Designing a Minibinder Against TsaE

A surface that mixes strand and loop with aromatic, aliphatic and acidic side chains poses a chemical problem: a binder must pay for the water it displaces from polar groups while fitting closely against the nonpolar ones. The target here is the tRNA threonylcarbamoyladenosine biosynthesis protein TsaE from Eubacteriaceae.

Target sequence: MTSCKMKYLSKSPQETFELGFEIGRLLTIGHVLCLEGEMGGGKTALSQAVLQGLGVSGYITSPTYSIVNEYEVDGKKLYHFDIYRVESAEELYDIGFDDYLKSSIVIIEWPQIIREHLKGPVIDIEIIKTGAEGERVIHLKGPCGIIQKLKEKFGEKGIKI

Starting 63-residue minibinder: PRRDVRALMSLLAANVNENSPPRQTVLFGGRLYRAVLRREGDAARLRIYDFRTGELLDERILQ

Predicted complex (target, then binder):
């Protein structure tokens, strides 16, 4: 699987939502989306947009203590991990992480402890605050088919030659 | 139900809203639980299971 990169300048929460929603429309079974960035940087908002693009309506992540939230839309199993509090990859395997990866779409916030264990097609996203209110630079790396479609949709915001 | 399970139930129940996920895995007091929320009309049913054994540990009807 060839890997491509793009950069997206988001000037508002709405533009971050638009990106996430389109990513969700493009994800298929087997994809893993990994989100990195500082606390408060927008990972959860982007995750919610992705889930909505996948067809989840009205669902937002529960508070504080959840490690994984599970959804199902049109027979597709969707899993949203927030593993900020998880200390090791072993802890994830203890809850059956390998089983969550089977025949599903997975979104992972704070993926550092398990990223090198992932072997399927991964979309890596890093969200960076620019200092301007609501503004983010979002770096994406992943399958070229997905990255190219995102570049076609968003034009100069996502084009990197 | 044990005191730690009752505490978890109270915490989860207090935070249920229209946007709560139907299923989640929760780390609480060093132990893993599965919480399942099922909506039934104007009410909701919240069940807490031991993650490892699948045993139902507590159940509450919420309005």
């Amino acid at each position: 699987m060839t890997s491509c990169k793009m950069k997206y300048l988001s000037k508002s929460p709405q533009e971050t939502f638009e990106l996430g929603f389109e990513i969700g429309r493009l994800l298929t079974i087997g994809h893993v989306l990994c989100l990195e960035g500082e606390m408060g940087g927008g990972k959860t908002a982007l995750s919610q947009a992705v889930l909505q693009g996948l067809g989840v309506s009205g669902y937002i992540t529960s508070p504080t203590y959840s490690i994984v939230n599970e959804y199902e839309v049109d027979g597709k199993k969707l899993y949203h991990f927030d593993i900020y509090r998880v200390e090791s990859a072993e802890e994830l395997y203890d809850i059956g992480f390998d089983d969550y990866l089977k025949s599903s779409i997975v979104i992972i916030e704070w993926p550092q402890i398990i990223r090198e264990h992932l072997k399927g097609p991964v979309i890596d996203i890093e969200i960076i605050k620019t200092g301007a209110e609501g503004e983010r630079v979002i770096h994406l790396k992943g399958p070229c088919g997905i990255i190219q479609k995102l570049k076609e949709k968003f034009g100069e915001k996502g084009i990197k030659i | 139900p044990r005191r730690d399970v009752r505490a978890l139930m109270s915490l989860l129940a207090a935070n249920v809203n229209e946007n709560s996920p139907p299923r989640q895995t929760v780390l609480f007091g060093g132990r893993l639980y599965r919480a399942v929320l099922r909506r039934e009309g104007d009410a909701a049913r919240l069940r807490i299971y031991d993650f490892r054994t699948g045993e139902l540990l507590d159940e509450r009807i919420l309005q």

All structures and outcomes here come from computation, and none from laboratory measurement. The starting design has no reliably modelled binding position. Each step edits the binder and is compared with the parent, the best design so far.

Step 1. N17Q/E18P is a predicted winner for binding the target. The binder now settles into place, with its loop residue Gln17 grazing target Tyr59 and Thr61 and Pro18 making no lasting contact. Proline may stiffen the loop, but the two effects cannot be separated. Both edits are carried forward.

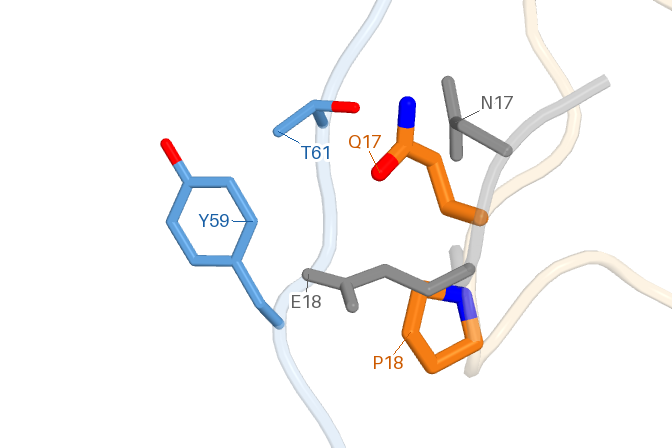
N17Q/E18P near target Tyr59 and Thr61, with old side chains in gray, new ones in orange and target residues in blue. These views use one predicted model apiece and draw its polar contacts as dashes; some don't hold up in repeat predictions, and the text doesn't count them.

Step 2. F51Y has lower predicted affinity than the parent. Binder Phe51, in a loop, rests against target Ile95; with tyrosine, the complex is no longer modelled with confidence. The added hydroxyl may be costly to bury at this nonpolar contact. Phe51 stays.

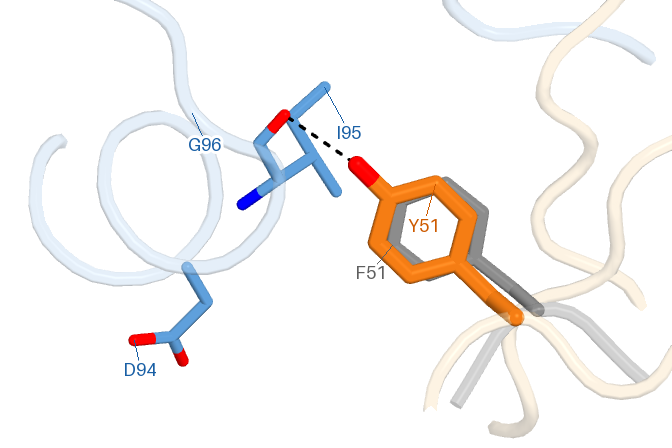
F51Y near target Asp94, Ile95 and Gly96.

Step 3. N19G tightens the modelled grip on the target. In the binder loop, Asn19 lies against target Gly58, Tyr59 and Ile60 and hydrogen-bonds to the Tyr59 backbone. Gly19 gives up that packing and bonds to Tyr59 through its own backbone, an approach its small size and flexibility probably permit. The edit is kept.

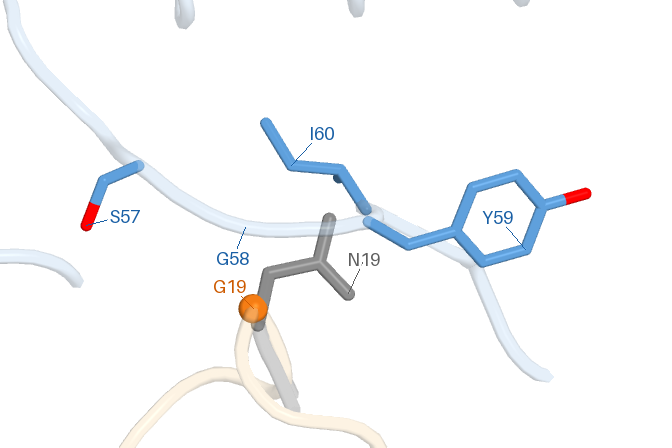
N19G near target Ser57, Gly58, Tyr59 and Ile60.

Step 4. Q17Y/T25Y is predicted to lose heavily. In the parent, Gln17 only brushes the target, whereas Thr25, in the binder's first strand, hydrogen-bonds through its backbone to target Ser66, Ile67 and Val68. The variant has no dependable placement. A large ring may crowd the paired strands, though either edit could be responsible. Both are discarded.

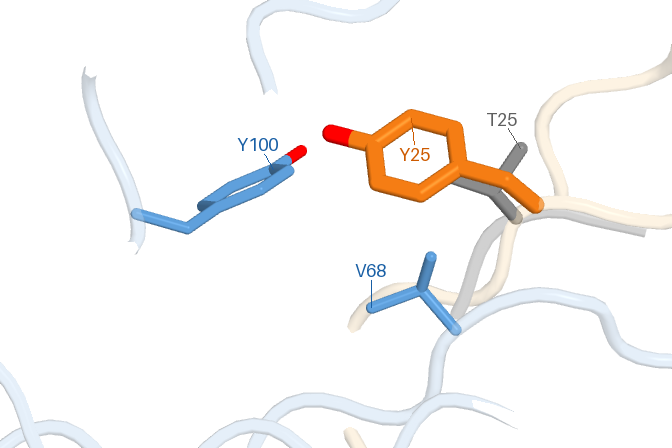
T25Y near target Val68 and Tyr100.

Step 5. P21L lowers the computed affinity. Binder Pro21, just before the first strand, sits against target Asn69 and Tyr71. Leucine meets target Ile60 instead, and binder Gly19 loses its hydrogen bond, suggesting that the loop shifts without proline's constraint. Pro21 stays.

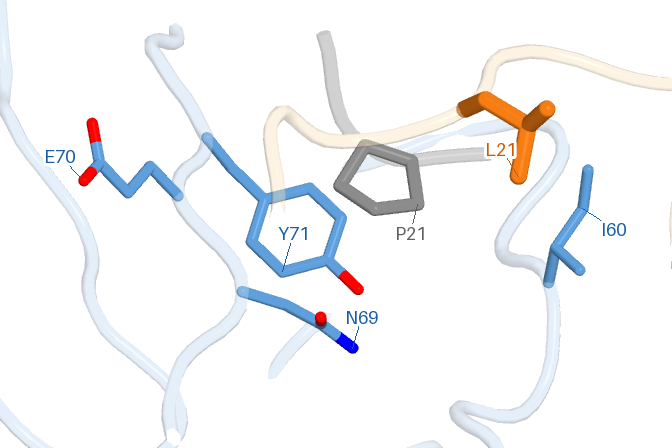
P21L near target Ile60, Asn69, Glu70 and Tyr71.

Step 6. L11F leaves the predicted grip about the same. Leu11, in the binder's first helix, touches target Tyr65, and phenylalanine reaches target Thr64 as well. Either hydrophobic side chain seems adequate, and the parent is unchanged.

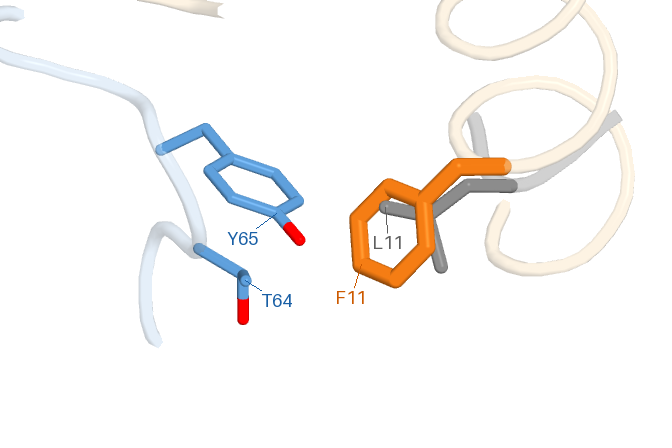
L11F near target Thr64 and Tyr65.

Step 7. V26L counts as a predicted gain in binding. On the binder's first strand, Val26 contacts target Tyr65, while the longer leucine covers both Tyr65 and Ser66. The extra reach probably buries more surface. Leu26 joins the parent.

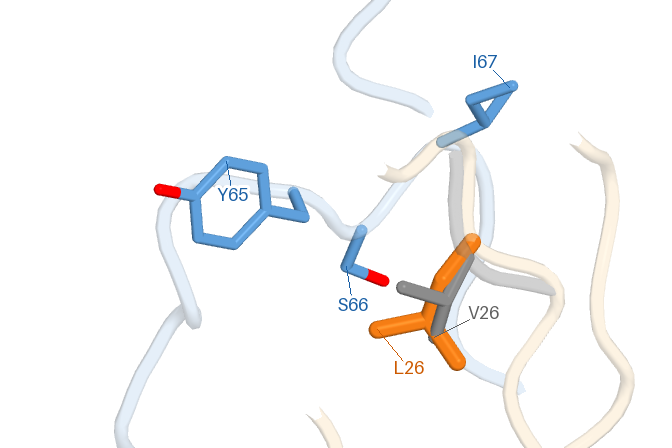
V26L near target Tyr65, Ser66 and Ile67.

Step 8. P21I gives a much lower predicted affinity. Isoleucine preserves proline's contacts with target Asn69 and Tyr71, yet the bond from binder Gly19 to target Tyr59 again disappears. Proline therefore appears to supply backbone shape as well as packing, and it stays.

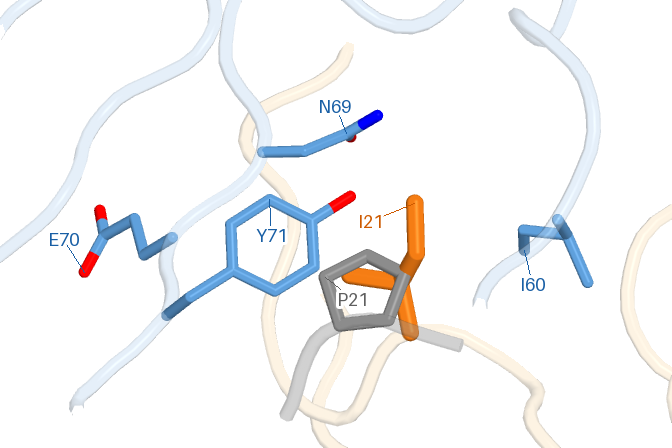
P21I near target Ile60, Asn69, Glu70 and Tyr71.

Step 9. N15Q/F28Y/R34F makes the modelled grip neither tighter nor looser. Binder Gln15, in the helix, trades a faint touch on target Thr61 for packing against Pro63, and binder Tyr28 meets target Tyr65 as Phe28 does. On the binder's second strand, Phe34 forfeits arginine's salt bridge to target Glu70. Nearby packing rearranges, and binder Gly19 and Gln24 lose hydrogen bonds. Gains and losses may cancel, so losing the Gly19 bond need not be decisive. None of the edits is kept.

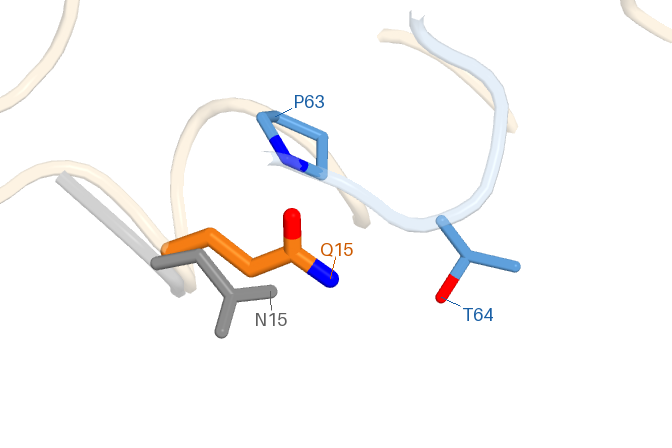
N15Q near target Pro63 and Thr64.

Step 10. L27R is a winner in predicted binding. Both residues, on the binder's first strand, form a backbone hydrogen bond with target Tyr65. Arginine exchanges leucine's packing on target Ile67 for a salt bridge to target Glu91, and this charge pairing likely explains the gain. Arg27 is carried forward.

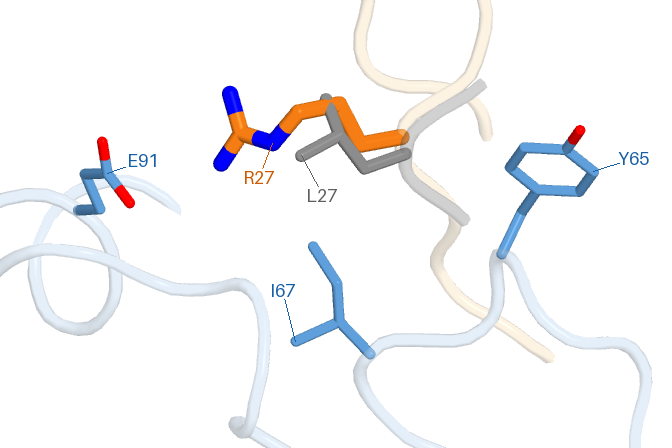
L27R near target Tyr65, Ile67 and Glu91.

Step 11. P21E/R27Q falls far below the parent in computed affinity. Binder Glu21 makes no steady contact in place of proline's, and the Gly19 bond is lost. Binder Gln27 retains the backbone bond and touches target Ile67, but has no charge to pair with Glu91. Either edit could contribute, and both are dropped.

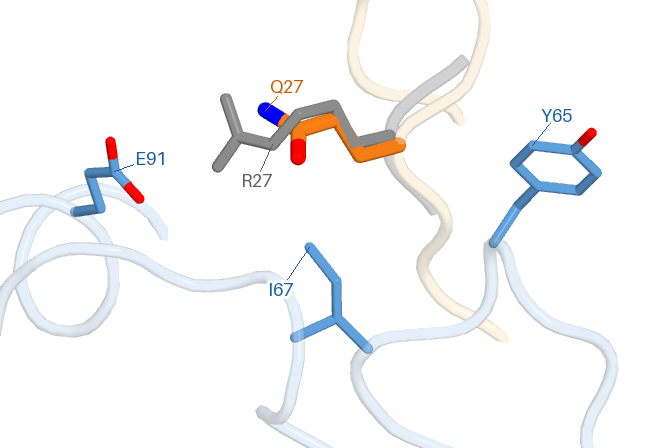
R27Q near target Tyr65, Ile67 and Glu91.

Step 12. L26P loosens the predicted grip. Proline only skims target Tyr65 and Ser66, which leucine covers, and binder Leu32 leaves target Ile95. New hydrogen bonds from binder Thr25 and Arg27, to target Ser66 and Arg85 respectively, evidently do not compensate. Proline is shorter and generally suits strands poorly. Leu26 stays.

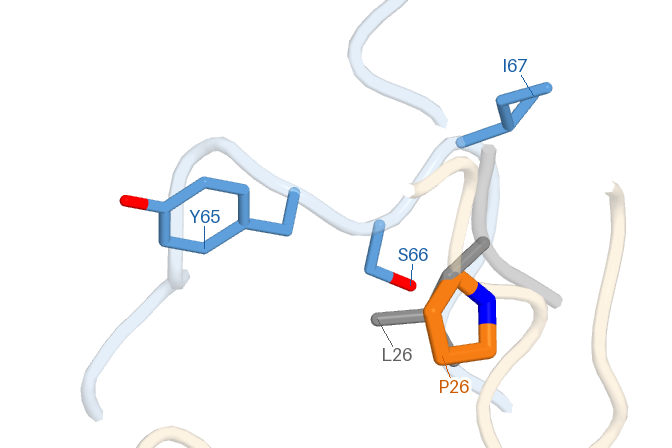
L26P near target Tyr65, Ser66 and Ile67.

Step 13. P22E is neutral for predicted binding. At the start of the binder's first strand, Pro22 leans on target Tyr71. Glutamate, which has the backbone NH that proline lacks, pairs with the backbone of target Glu70, but brings its negative charge close to target Glu72. Binder Leu32 also loses contact with target Ile95. These effects plausibly offset one another, and the parent stands.

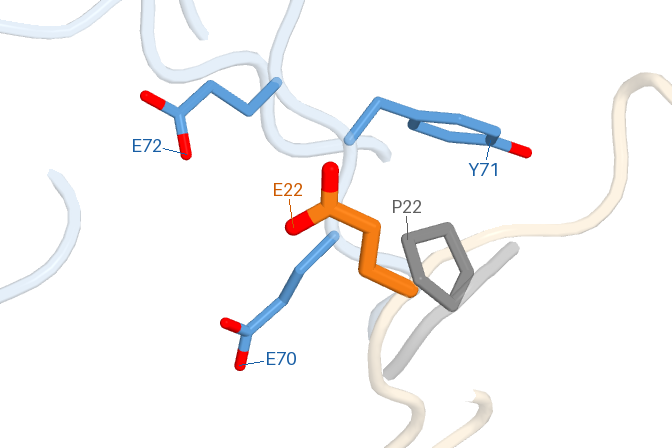
P22E near target Glu70, Tyr71 and Glu72.

Step 14. L12Y/L26M/R27H sharply reduces the computed affinity. Binder position 12, in the helix, has no stable target contact before or after. Binder Met26 holds target Tyr65 but loses Ser66, while binder His27 keeps the backbone bond and swaps the Glu91 salt bridge for packing on target Ile67. The missing charge is a plausible cause, though it is not isolated. All three edits are discarded.

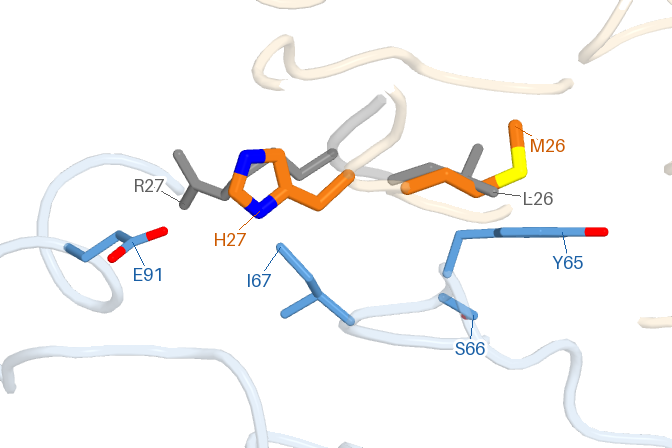
R27H and L26M near target Tyr65, Ser66, Ile67 and Glu91.

Step 15. G19N/R23H/R27Y leaves a far looser modelled grip. The edits reverse step 3 and remove two binder arginines: Arg27, paired with target Glu91, and Arg23, which engages target Glu70 through backbone bonding, packing and a salt bridge. The variant cannot be placed confidently, so the cost cannot be apportioned. The parent remains.

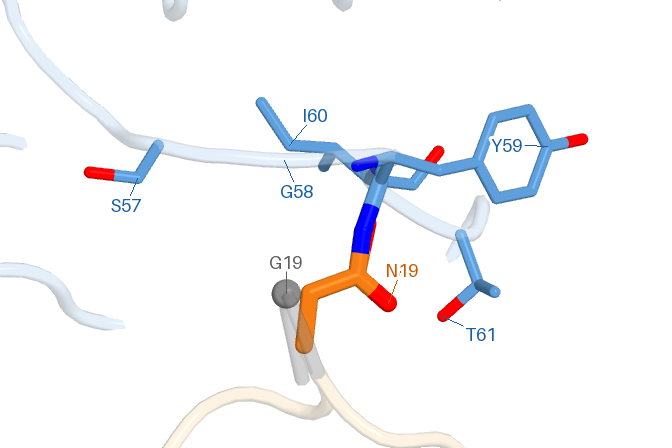
G19N near target Ser57, Gly58, Tyr59, Ile60 and Thr61.

Step 16. P21N is a large predicted loss for binding. Asparagine abandons proline's packing on target Asn69 and Tyr71, and binder Gly19 and Leu32 lose their contacts too. Binder Pro22 now touches target Asn69 and binder Arg34 bonds to target Tyr100, apparently to little benefit. The result again suggests that proline shapes this loop, and it stays.

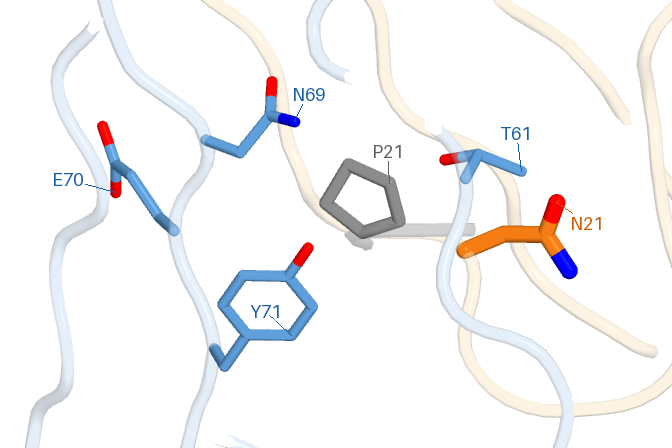
P21N near target Thr61, Asn69, Glu70 and Tyr71.

Step 17. P21A/T25F has far lower predicted affinity than the parent. The binder loses its proline against target Asn69 and Tyr71 and gains a bulky ring where Thr25 pairs with target Ile67 and Val68. No trustworthy complex emerges. Since replacing Pro21 alone is costly, this does not establish that phenylalanine is harmful. Neither edit is kept.

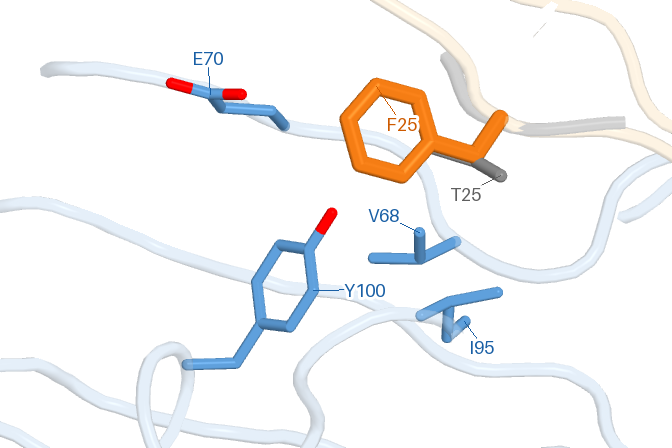
T25F near target Val68, Glu70, Ile95 and Tyr100.

Step 18. L11F/P22V/D42A grips the target more tightly in the prediction. Binder Phe11 contacts target Tyr65 as leucine does, and binder loop position 42 has no steady contact either way. Where Pro22 touches only target Tyr71, Val22 bonds to the Glu70 backbone and packs along Glu70, Tyr71 and Glu72, without the like charge seen in step 13. Binder Leu32 loses its packing and Arg34 its salt bridge. Valine suits a strand and may contribute, but no variant tests it alone. All three edits are kept.

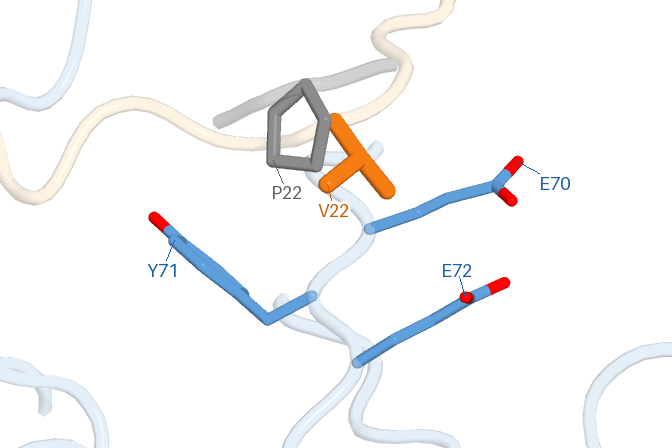
P22V near target Glu70, Tyr71 and Glu72.

The best design overall carries L11F/N17Q/E18P/N19G/P22V/V26L/L27R/D42A. Its predicted binding is far better than the start's, and its interface is modelled with confidence.

Final sequence: PRRDVRALMSFLAANVQPGSPVRQTLRFGGRLYRAVLRREGAAARLRIYDFRTGELLDERILQ

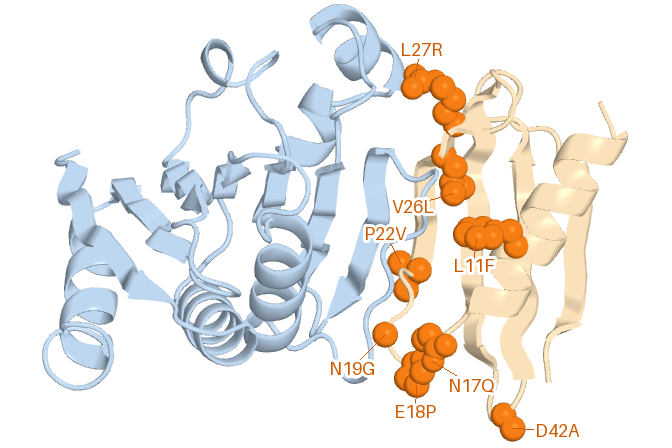
The final complex, with the target in pale blue, the binder in pale orange and side chains that differ from the start as orange spheres.

The predictions favor a binder strand that pairs its backbone with the target from Tyr65 to Glu70, through binder positions 22, 23, 25 and 27. The preceding loop does best with glycine at 19, bonded to target Tyr59, and proline at 21. Arginine at 27 complements target Glu91, and the final model pairs Arg23 with target Glu70 and Glu72, while binder Gln24 hydrogen-bonds to target Ser66 and Asn69. Hydrophobic side chains at binder positions 11, 26 and 28 gather around target Tyr65, with leucine preferred at 26, and binder Phe51 covers target Ile95.

The predictions argue against replacing Pro21, placing proline at 26 or adding a hydroxyl to Phe51. Less firmly, because the evidence comes from combined edits, they favor a small uncharged side chain such as valine at 22 and discourage aromatic rings at 25 or loss of the positive charge at 27.